Biochemist: Which surface does this antibody Fv cover on its target, SH3 domain-binding glutamic acid-rich-like protein 3 from Clupeocephala?

The target sequence is MGIKLYYTTVTASRTVKSQQAEVMRILDSKSIKYELIDISVGGELRDEMRSKAGDPTAVPPQLFNEDQYCGNYEMFSEAVEADEVEQFLKLA

The starting Fv is VH: QVQLVQSGAEVKKPGASVKVSCKAFGYTFLKYRIHWVRQAPGQGLEWVGWINAKSGKTNYAQKFQGRVTMTRDTSISTAYMELSRLRSDDTAVYYCARLEPYSYSLDIWGQGTMVTVSS VL: DIQMTQSPSSVSASVGDRVTIACRASESIIMMLNWYQQRPGKAPQLLINAANDLESGVPSRFSGSGSGTDFTLTINSLQPEDFATYYCQQWRTSNFTFGGGTKLEIK

A model of the two together, with the target as the first chain:
Amino acid sequence: MGIKLYYTTVTASRTVKSQQAEVMRILDSKSIKYELIDISVGGELRDEMRSKAGDPTAVPPQLFNEDQYCGNYEMFSEAVEADEVEQFLKLA
Amino acid sequence: QVQLVQSGAEVKKPGASVKVSCKAFGYTFLKYRIHWVRQAPGQGLEWVGWINAKSGKTNYAQKFQGRVTMTRDTSISTAYMELSRLRSDDTAVYYCARLEPYSYSLDIWGQGTMVTVSS
Amino acid sequence: DIQMTQSPSSVSASVGDRVTIACRASESIIMMLNWYQQRPGKAPQLLINAANDLESGVPSRFSGSGSGTDFTLTINSLQPEDFATYYCQQWRTSNFTFGGGTKLEIK
Repeated sequence: MGIKLYYTTVTASRTVKSQQAEVMRILDSKSIKYELIDISVGGELRDEMRSKAGDPTAVPPQLFNEDQYCGNYEMFSEAVEADEVEQFLKLA
Repeated sequence: QVQLVQSGAEVKKPGASVKVSCKAFGYTFLKYRIHWVRQAPGQGLEWVGWINAKSGKTNYAQKFQGRVTMTRDTSISTAYMELSRLRSDDTAVYYCARLEPYSYSLDIWGQGTMVTVSS
Repeated sequence: DIQMTQSPSSVSASVGDRVTIACRASESIIMMLNWYQQRPGKAPQLLINAANDLESGVPSRFSGSGSGTDFTLTINSLQPEDFATYYCQQWRTSNFTFGGGTKLEIK
């Protein structure tokens, strides 16, 4: 409900597909609920993701807690290695 | 070259157990999960479960829970699948396959081990 | 578990034909779907990863498409070596499931 994952289903590179799948697997393994937002539905959603992230070149996956930006894949991956995913997602 | 080599065909009676081996060559065994998939004669593929080669942790399909045990011996890069209380409908070719963790695909398969259960 | 339904269960076609095989998931698997080819008497081989990424060495006549619940494998200009059974498999969950298979017979 609070966690949002911006992802893509249509024009994803192999890297984007692998990264967004890994995010989903890790969230699922931790029983963290999240909403999926598909930016391929329209350019407005891509622009929204980039605006809220503060990065005009941002690509999926992008993670938010409500309207608060949590980070991109690289930041998420660092949080996983540090065992700080819940803190990264502003849940703890 | 990367390959998985399985033990030879087995013939078993109902109620017995079978243990199939799967030896890995040409790659770092600990970095990959091993999945087991079976195929009854003339039928489709059926997922049995996986073992994490590094940790030894397992995940089994619900259908096999309580009858299957997956293990490994890291010193010889070998995974095992044991199926107990065999029934005639366990007659199948049993495959091991490596899970490539980046793509999440079964990219290397063993040659298969025929297990025949007959009275 | 997520059920994977393939259609048709078998198809006969001629060399040079275009063949389409469908796979449907019981719930969204996004693009977390693989396709495998199994020739008679052989182990399965990975053909397509993540809905549409061809595995190295797979001929370009093979392509995959779809997302969500509905996926398609297409073979353009069918060749004699394409006589095989094709399986889809989801990896959205840790419990993998396969489709029932589609047997492709060359006339």

Structural biologist: Mainly a helical face running from Arg14 to Asp28, with neighboring strand and loop residues such as Tyr7, Thr9 and Tyr34. Every structure and effect on binding here comes from calculation, not experiment. H: and L: mark the binder's heavy and light chains, and target residues have no prefix. Numbering is sequential along each chain.

Biochemist: The first round is H:Tyr102→Thr in CDR-H3. The tyrosine rests against Ser18 and hydrogen-bonds to it through its own backbone. What happens?

Structural biologist: Predicted binding is reduced relative to the start. The threonine cannot be placed reliably, so lost ring contact is only a possible reason.

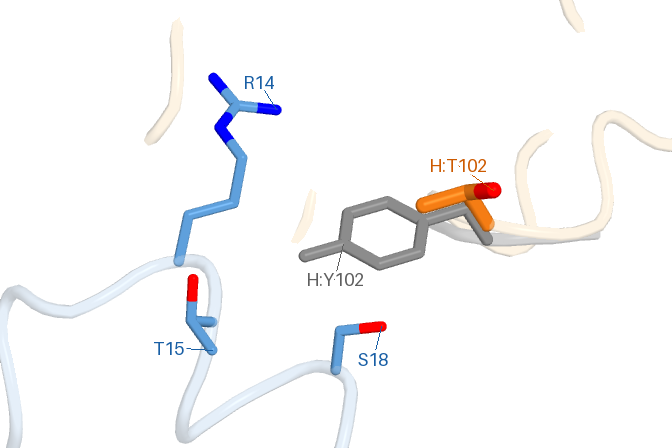
H:Tyr102→Thr near Arg14, Thr15 and Ser18, with the old side chain gray, the new one orange and target residues blue. Each close-up shows one of several predicted models, with close polar atoms joined by dashes; the text counts only contacts that most of the models share.

Biochemist: And H:Tyr102→Glu, at that same contact with Ser18?

Structural biologist: It is predicted to bind far more weakly. The geometry is uncertain, but a carboxylate may be costly to shield from water where the ring sat.

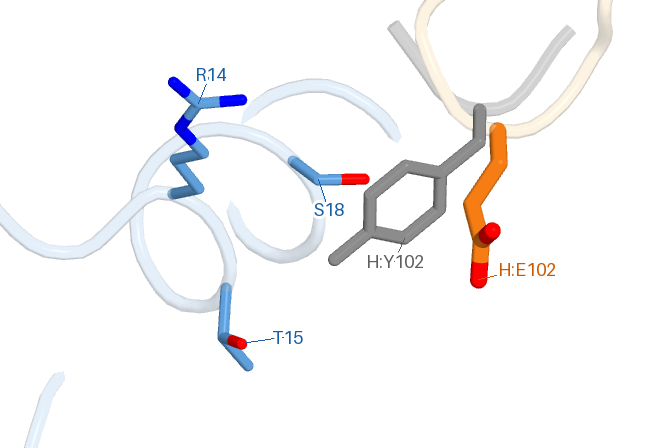
H:Tyr102→Glu, with Arg14, Thr15 and Ser18.

Biochemist: Nearby, H:Tyr104 lies against Arg25. How does H:Tyr104→His fare?

Structural biologist: The calculation strongly disfavors it and gives no dependable structure. Perhaps the smaller, more polar ring is a poorer partner for arginine.

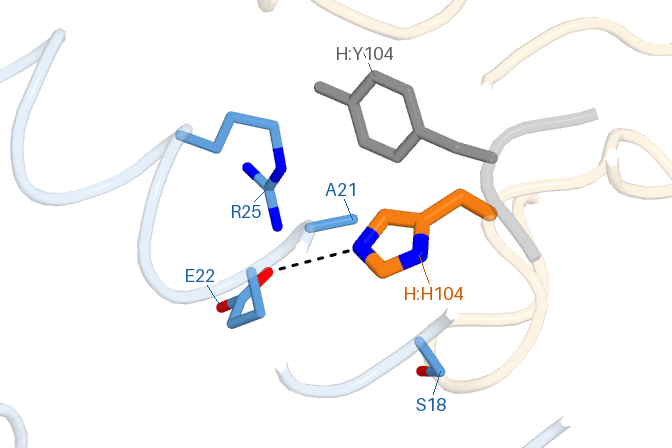
H:Tyr104→His beside Ser18, Ala21, Glu22 and Arg25.

Biochemist: In CDR-L2, L:Ala50 touches Lys17, and its backbone hydrogen-bonds to that lysine. What about L:Ala50→Gln?

Structural biologist: It is predicted to destabilize the complex greatly. Crowding around Lys17 is plausible, though the arrangement is unresolved. The start remains the running best.

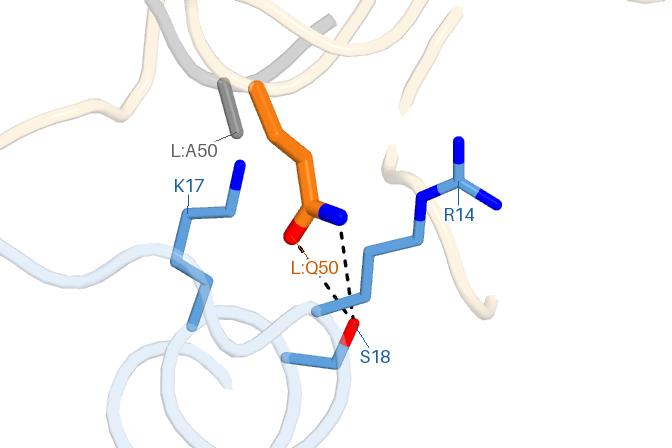
L:Ala50→Gln, with Arg14, Lys17 and Ser18.

Biochemist: In CDR-L1, L:Met31 contacts Thr9 and Lys17. What does L:Met31→Gln do?

Structural biologist: It is predicted to improve binding and becomes the running best. Glutamine keeps those contacts, reaches Val10 and hydrogen-bonds to the Thr11 backbone, while L:Ile30 gains contact with Thr9. An amide probably suits this loop because it can pair with backbone groups while offering much of methionine's reach.

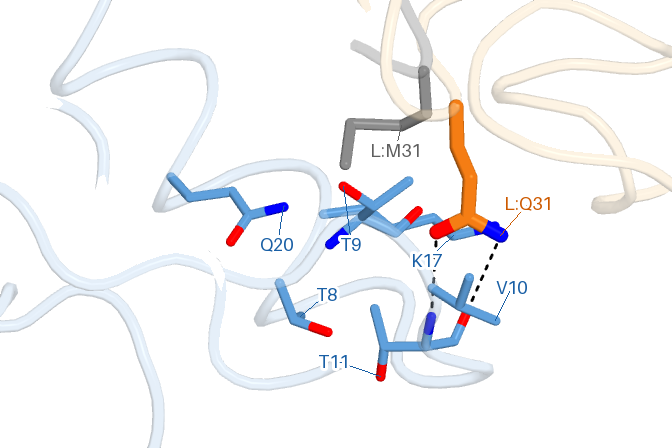
L:Met31→Gln among Thr9, Val10, Thr11 and Lys17.

Biochemist: On that background comes L:Leu54→Ala. The leucine only grazes Arg14. Does it matter?

Structural biologist: The calculation favors the mutation, so it is carried forward with L:Gln31. Alanine also just brushes Arg14, and the contacts don't explain the gain.

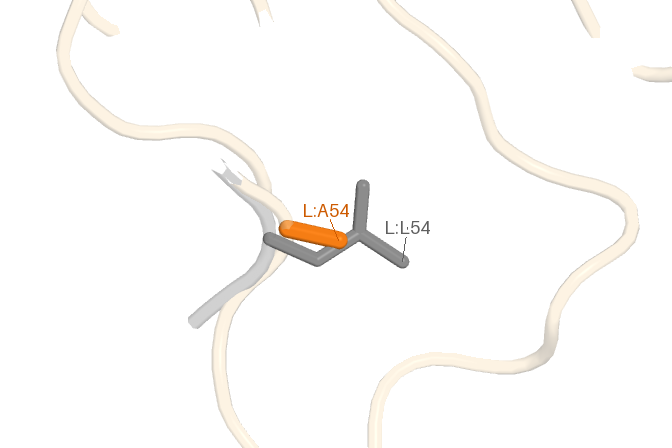
L:Leu54→Ala, with no target residue near enough to draw.

Biochemist: With both mutations in place, H:Tyr102 still has its contact and backbone bond with Ser18. What does H:Tyr102→Thr give here?

Structural biologist: Predicted binding is sharply reduced against the running best. There is no trustworthy placement to inspect, but a short, branched side chain may cover the helix less well.

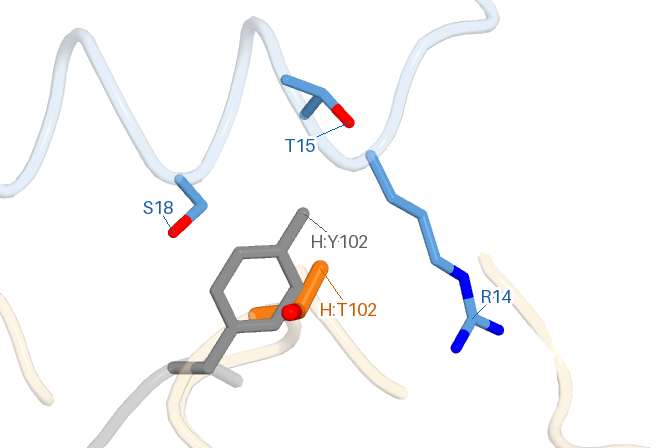
H:Tyr102→Thr beside Arg14, Thr15 and Ser18.

Biochemist: L:Ile30 nestles against Tyr7, Thr9 and Met24. What comes of L:Ile30→Leu?

Structural biologist: It is predicted to impair binding severely, and its position is uncertain. The two side chains are equal in size and similarly hydrophobic, so the location of the branch probably matters.

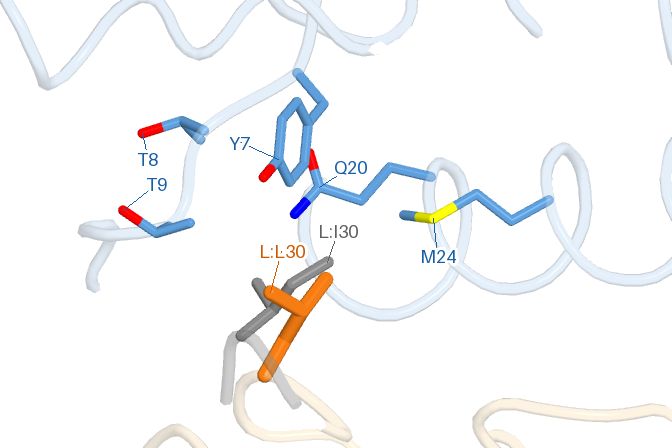
L:Ile30→Leu, with Tyr7, Thr9, Gln20 and Met24.

Biochemist: And L:Ile30→Val, against those same neighbors?

Structural biologist: It is predicted to bind more weakly, so isoleucine stays. Valine still touches Tyr7, Thr9 and Met24, and L:Met32 picks up contact with Met24. Valine branches like isoleucine but is a carbon smaller, so I infer that this patch rewards both shape and volume.

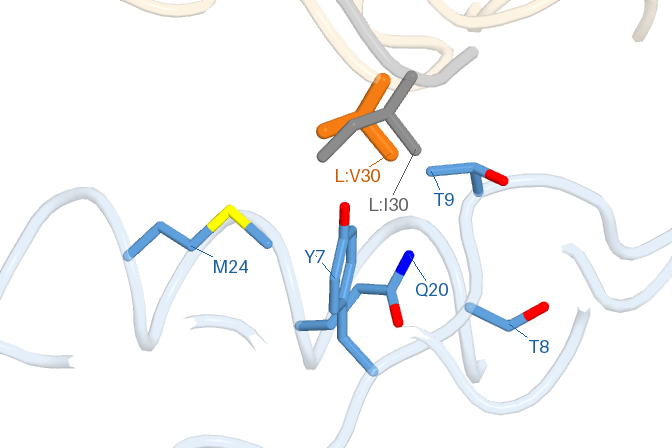
L:Ile30→Val, with Tyr7, Thr9, Gln20 and Met24.

Biochemist: Going into this round, L:Gln31 is modelled against Val10 and Lys17, bonded to the Thr11 backbone. How about L:Gln31→Tyr?

Structural biologist: It is predicted to bind far more tightly and becomes the running best. Tyrosine lies against Thr9 and Lys17, hydrogen-bonding to Gln20 and the Lys17 backbone. Elsewhere, H:Tyr102 gains a hydrogen bond to Thr15, L:Arg92 gains one to Tyr34, and L:Met32 meets Met24. In exchange, L:Ile30 and L:Ser67 leave Thr9, and L:Asp53 loses a salt bridge to Arg14. The rigid ring likely helps by spanning loop and helix while presenting a hydroxyl, though the wider adjustments may contribute.

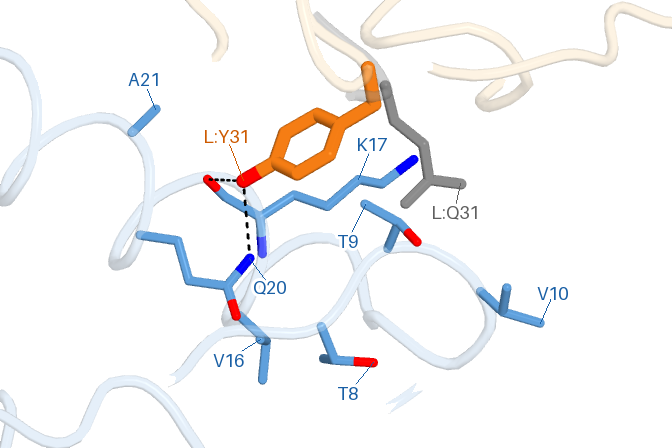
L:Gln31→Tyr among Thr9, Val10, Lys17 and Gln20.

Biochemist: L:Ala50 still touches Lys17 and bonds to it through the backbone. What follows from L:Ala50→Val?

Structural biologist: It is strongly disfavored by the calculation. Valine touches Lys17, but the backbone bond disappears, as does the bond from L:Asn52 to that lysine. CDR-H3 shifts too: H:Tyr102 leaves Ser18 and leans on Thr15, the H:Pro101 backbone bonds to Ser18, and H:Tyr104 bonds to Arg25. The extra bulk seems to disturb a close fit around Lys17.

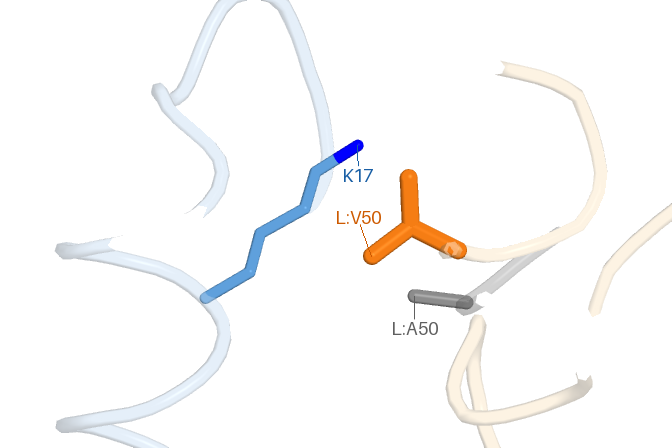
L:Ala50→Val next to Lys17.

Biochemist: In the running best, the backbone of L:Ala54 now hydrogen-bonds to Arg14. What is the effect of L:Ala54→Gln?

Structural biologist: Predicted binding is essentially unchanged, and alanine is retained. Glutamine makes the same backbone bond, and its side chain apparently adds little.

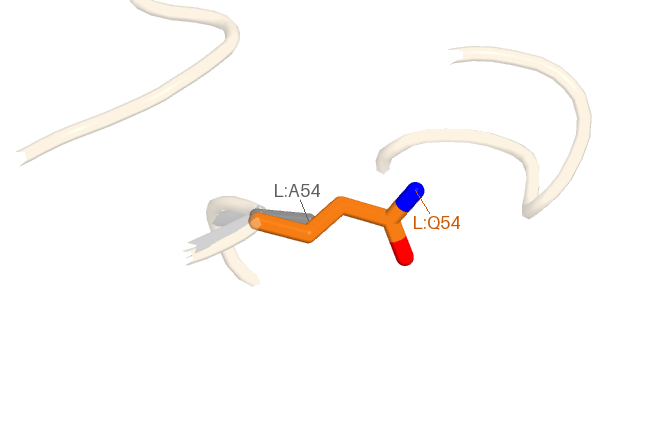
L:Ala54→Gln, with no target residue close enough to show.

Biochemist: Back to the ring lying against Arg25. How does H:Tyr104→Glu compare?

Structural biologist: It is predicted to destabilize the complex. Glutamate forms a salt bridge with Arg25 and touches and hydrogen-bonds to Ser18, but sits near the negative Glu22. Similarly, H:Arg33 pairs with Glu22 while approaching the positive Arg25. H:Tyr102 loses Ser18 and trades its Thr15 bond for one between backbones. Repulsion and the loss of the ring may outweigh the new charge pairs.

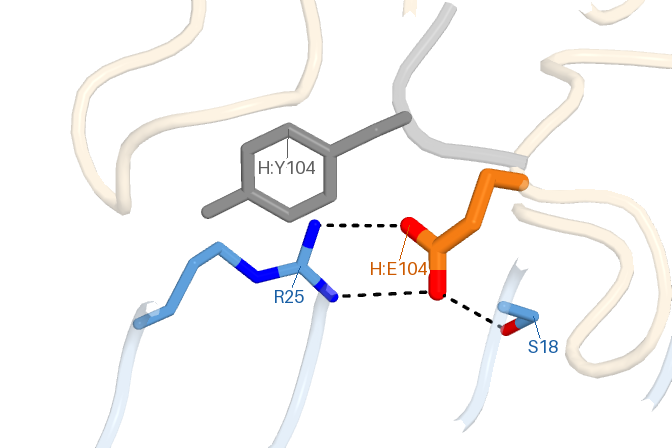
H:Tyr104→Glu, with Ser18 and Arg25.

Biochemist: L:Asp53 rests against Arg14 and forms a salt bridge with Lys17. What about L:Asp53→Ala?

Structural biologist: Predicted binding is greatly reduced. No reliable structure emerges, but alanine cannot form that bridge, and a negative charge probably matters beside these basic residues.

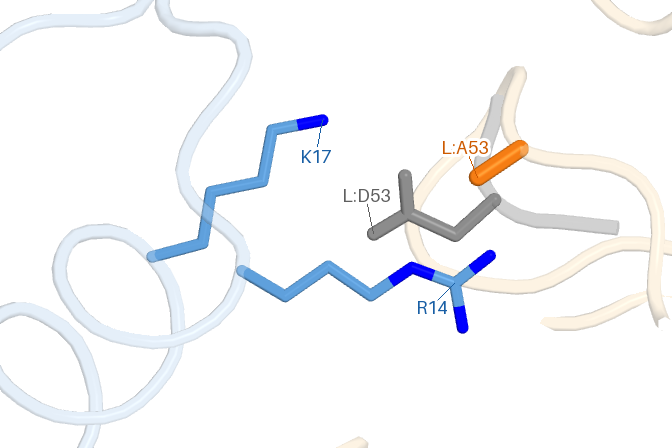
L:Asp53→Ala beside Arg14 and Lys17.

Biochemist: With L:Tyr31 present, H:Tyr102 bonds to Thr15 as well as engaging Ser18. How does H:Tyr102→Thr fare in this setting?

Structural biologist: It is predicted to impair binding. Threonine keeps the backbone bond to Ser18 and touches Thr15 without bonding to it. Arg14 gains contacts with H:Ser103 and L:Asn49 and a salt bridge with L:Asp53, but Lys17 loses L:Ala50 and L:Asn52. That suggests the heavy-chain tyrosine also helps seat the light chain.

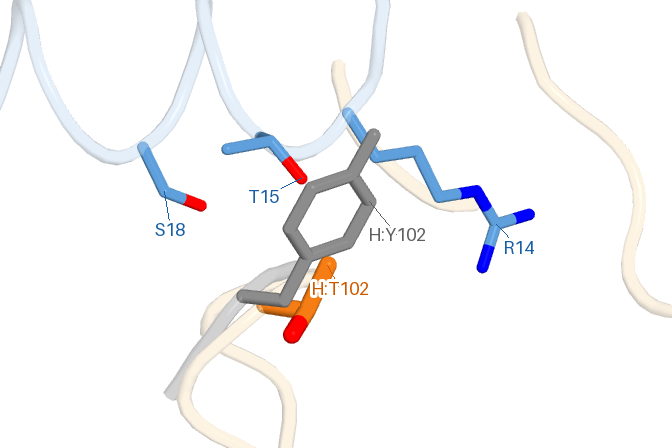
H:Tyr102→Thr near Arg14, Thr15 and Ser18, with the old binder laid onto the new pose.

Biochemist: And L:Ala50→Gln on this background, where alanine has its contact and backbone bond with Lys17?

Structural biologist: It is predicted to bind much more weakly. Yet glutamine preserves both interactions and adds a hydrogen bond to Ser18, while L:Asp53 bridges to Arg14. L:Tyr31 does lose Thr9, but the contacts hardly explain so large a drop. Accommodating a bigger residue may impose strain.

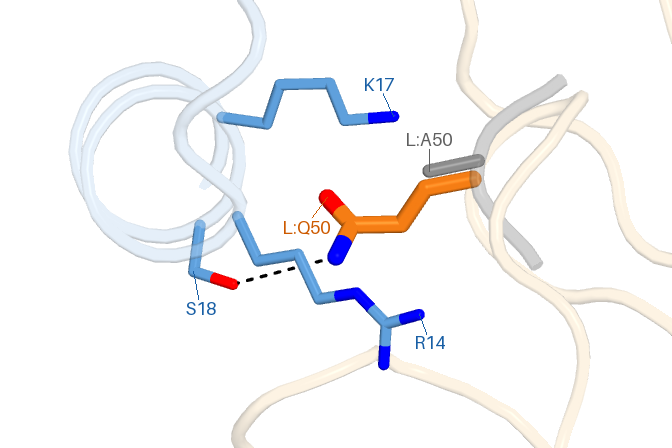
L:Ala50→Gln among Arg14, Lys17 and Ser18.

Biochemist: What does H:Tyr102→Lys do, replacing the tyrosine that engages Thr15 and Ser18?

Structural biologist: The calculation disfavors it, leaving the running best as it is. Lysine only skims Arg14, Thr15 and Ser18. The H:Pro101 backbone bonds to Ser18, and Arg14 gains contact with L:Asn49 and a bond to the L:Asp53 backbone, but L:Ala50 and L:Asn52 again let go of Lys17. A flexible, charged chain seems unable to provide the ring's support.

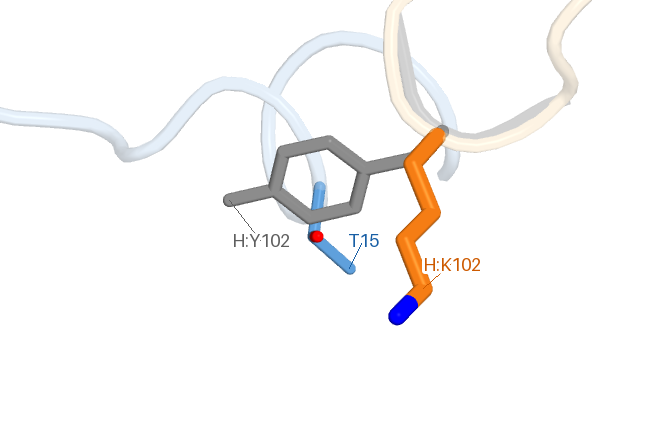
H:Tyr102→Lys near Thr15, with the old binder superimposed on the new pose.

Biochemist: Which variant ranks highest overall?

Structural biologist: The one that differs from the start by L:Met31→Tyr and L:Leu54→Ala. It is predicted to bind far more tightly than the start, and its interface is modelled with confidence.

Its sequence is VH: QVQLVQSGAEVKKPGASVKVSCKAFGYTFLKYRIHWVRQAPGQGLEWVGWINAKSGKTNYAQKFQGRVTMTRDTSISTAYMELSRLRSDDTAVYYCARLEPYSYSLDIWGQGTMVTVSS VL: DIQMTQSPSSVSASVGDRVTIACRASESIIYMLNWYQQRPGKAPQLLINAANDAESGVPSRFSGSGSGTDFTLTINSLQPEDFATYYCQQWRTSNFTFGGGTKLEIK

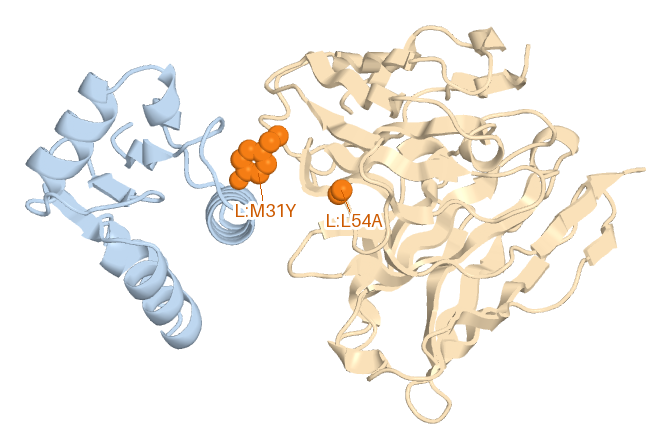
The whole final complex, with the target pale blue, the binder pale orange and the side chains of L:Tyr31 and L:Ala54 as orange spheres.

Biochemist: So what does this target want from a binder?

Structural biologist: The predictions favor a close fit around Lys17: tyrosine at L:31 reaching Thr9 and Gln20, a small alanine at L:50, a hydrogen bond from L:Asn52 and a negative charge at L:53. At L:54, alanine is preferred to leucine, and glutamine does about as well as alanine. Against Tyr7 and Met24, they favor isoleucine's shape at L:30. Along the helix they favor tyrosines, at H:102 by Thr15 and Ser18 and at H:104 against Arg25. L:Met32 and L:Trp91 cover Ala21, and L:Arg92 pairs with Asp28 and Tyr34, although these three, like L:Asn52, are never varied.

The predictions argue against enlarging L:50, removing the L:53 carboxylate, reshaping or shortening L:30, and replacing either CDR-H3 tyrosine with a smaller or charged residue. An added hydrogen bond or salt bridge does not ensure better predicted binding, so weigh it against nearby charges and the contacts it displaces.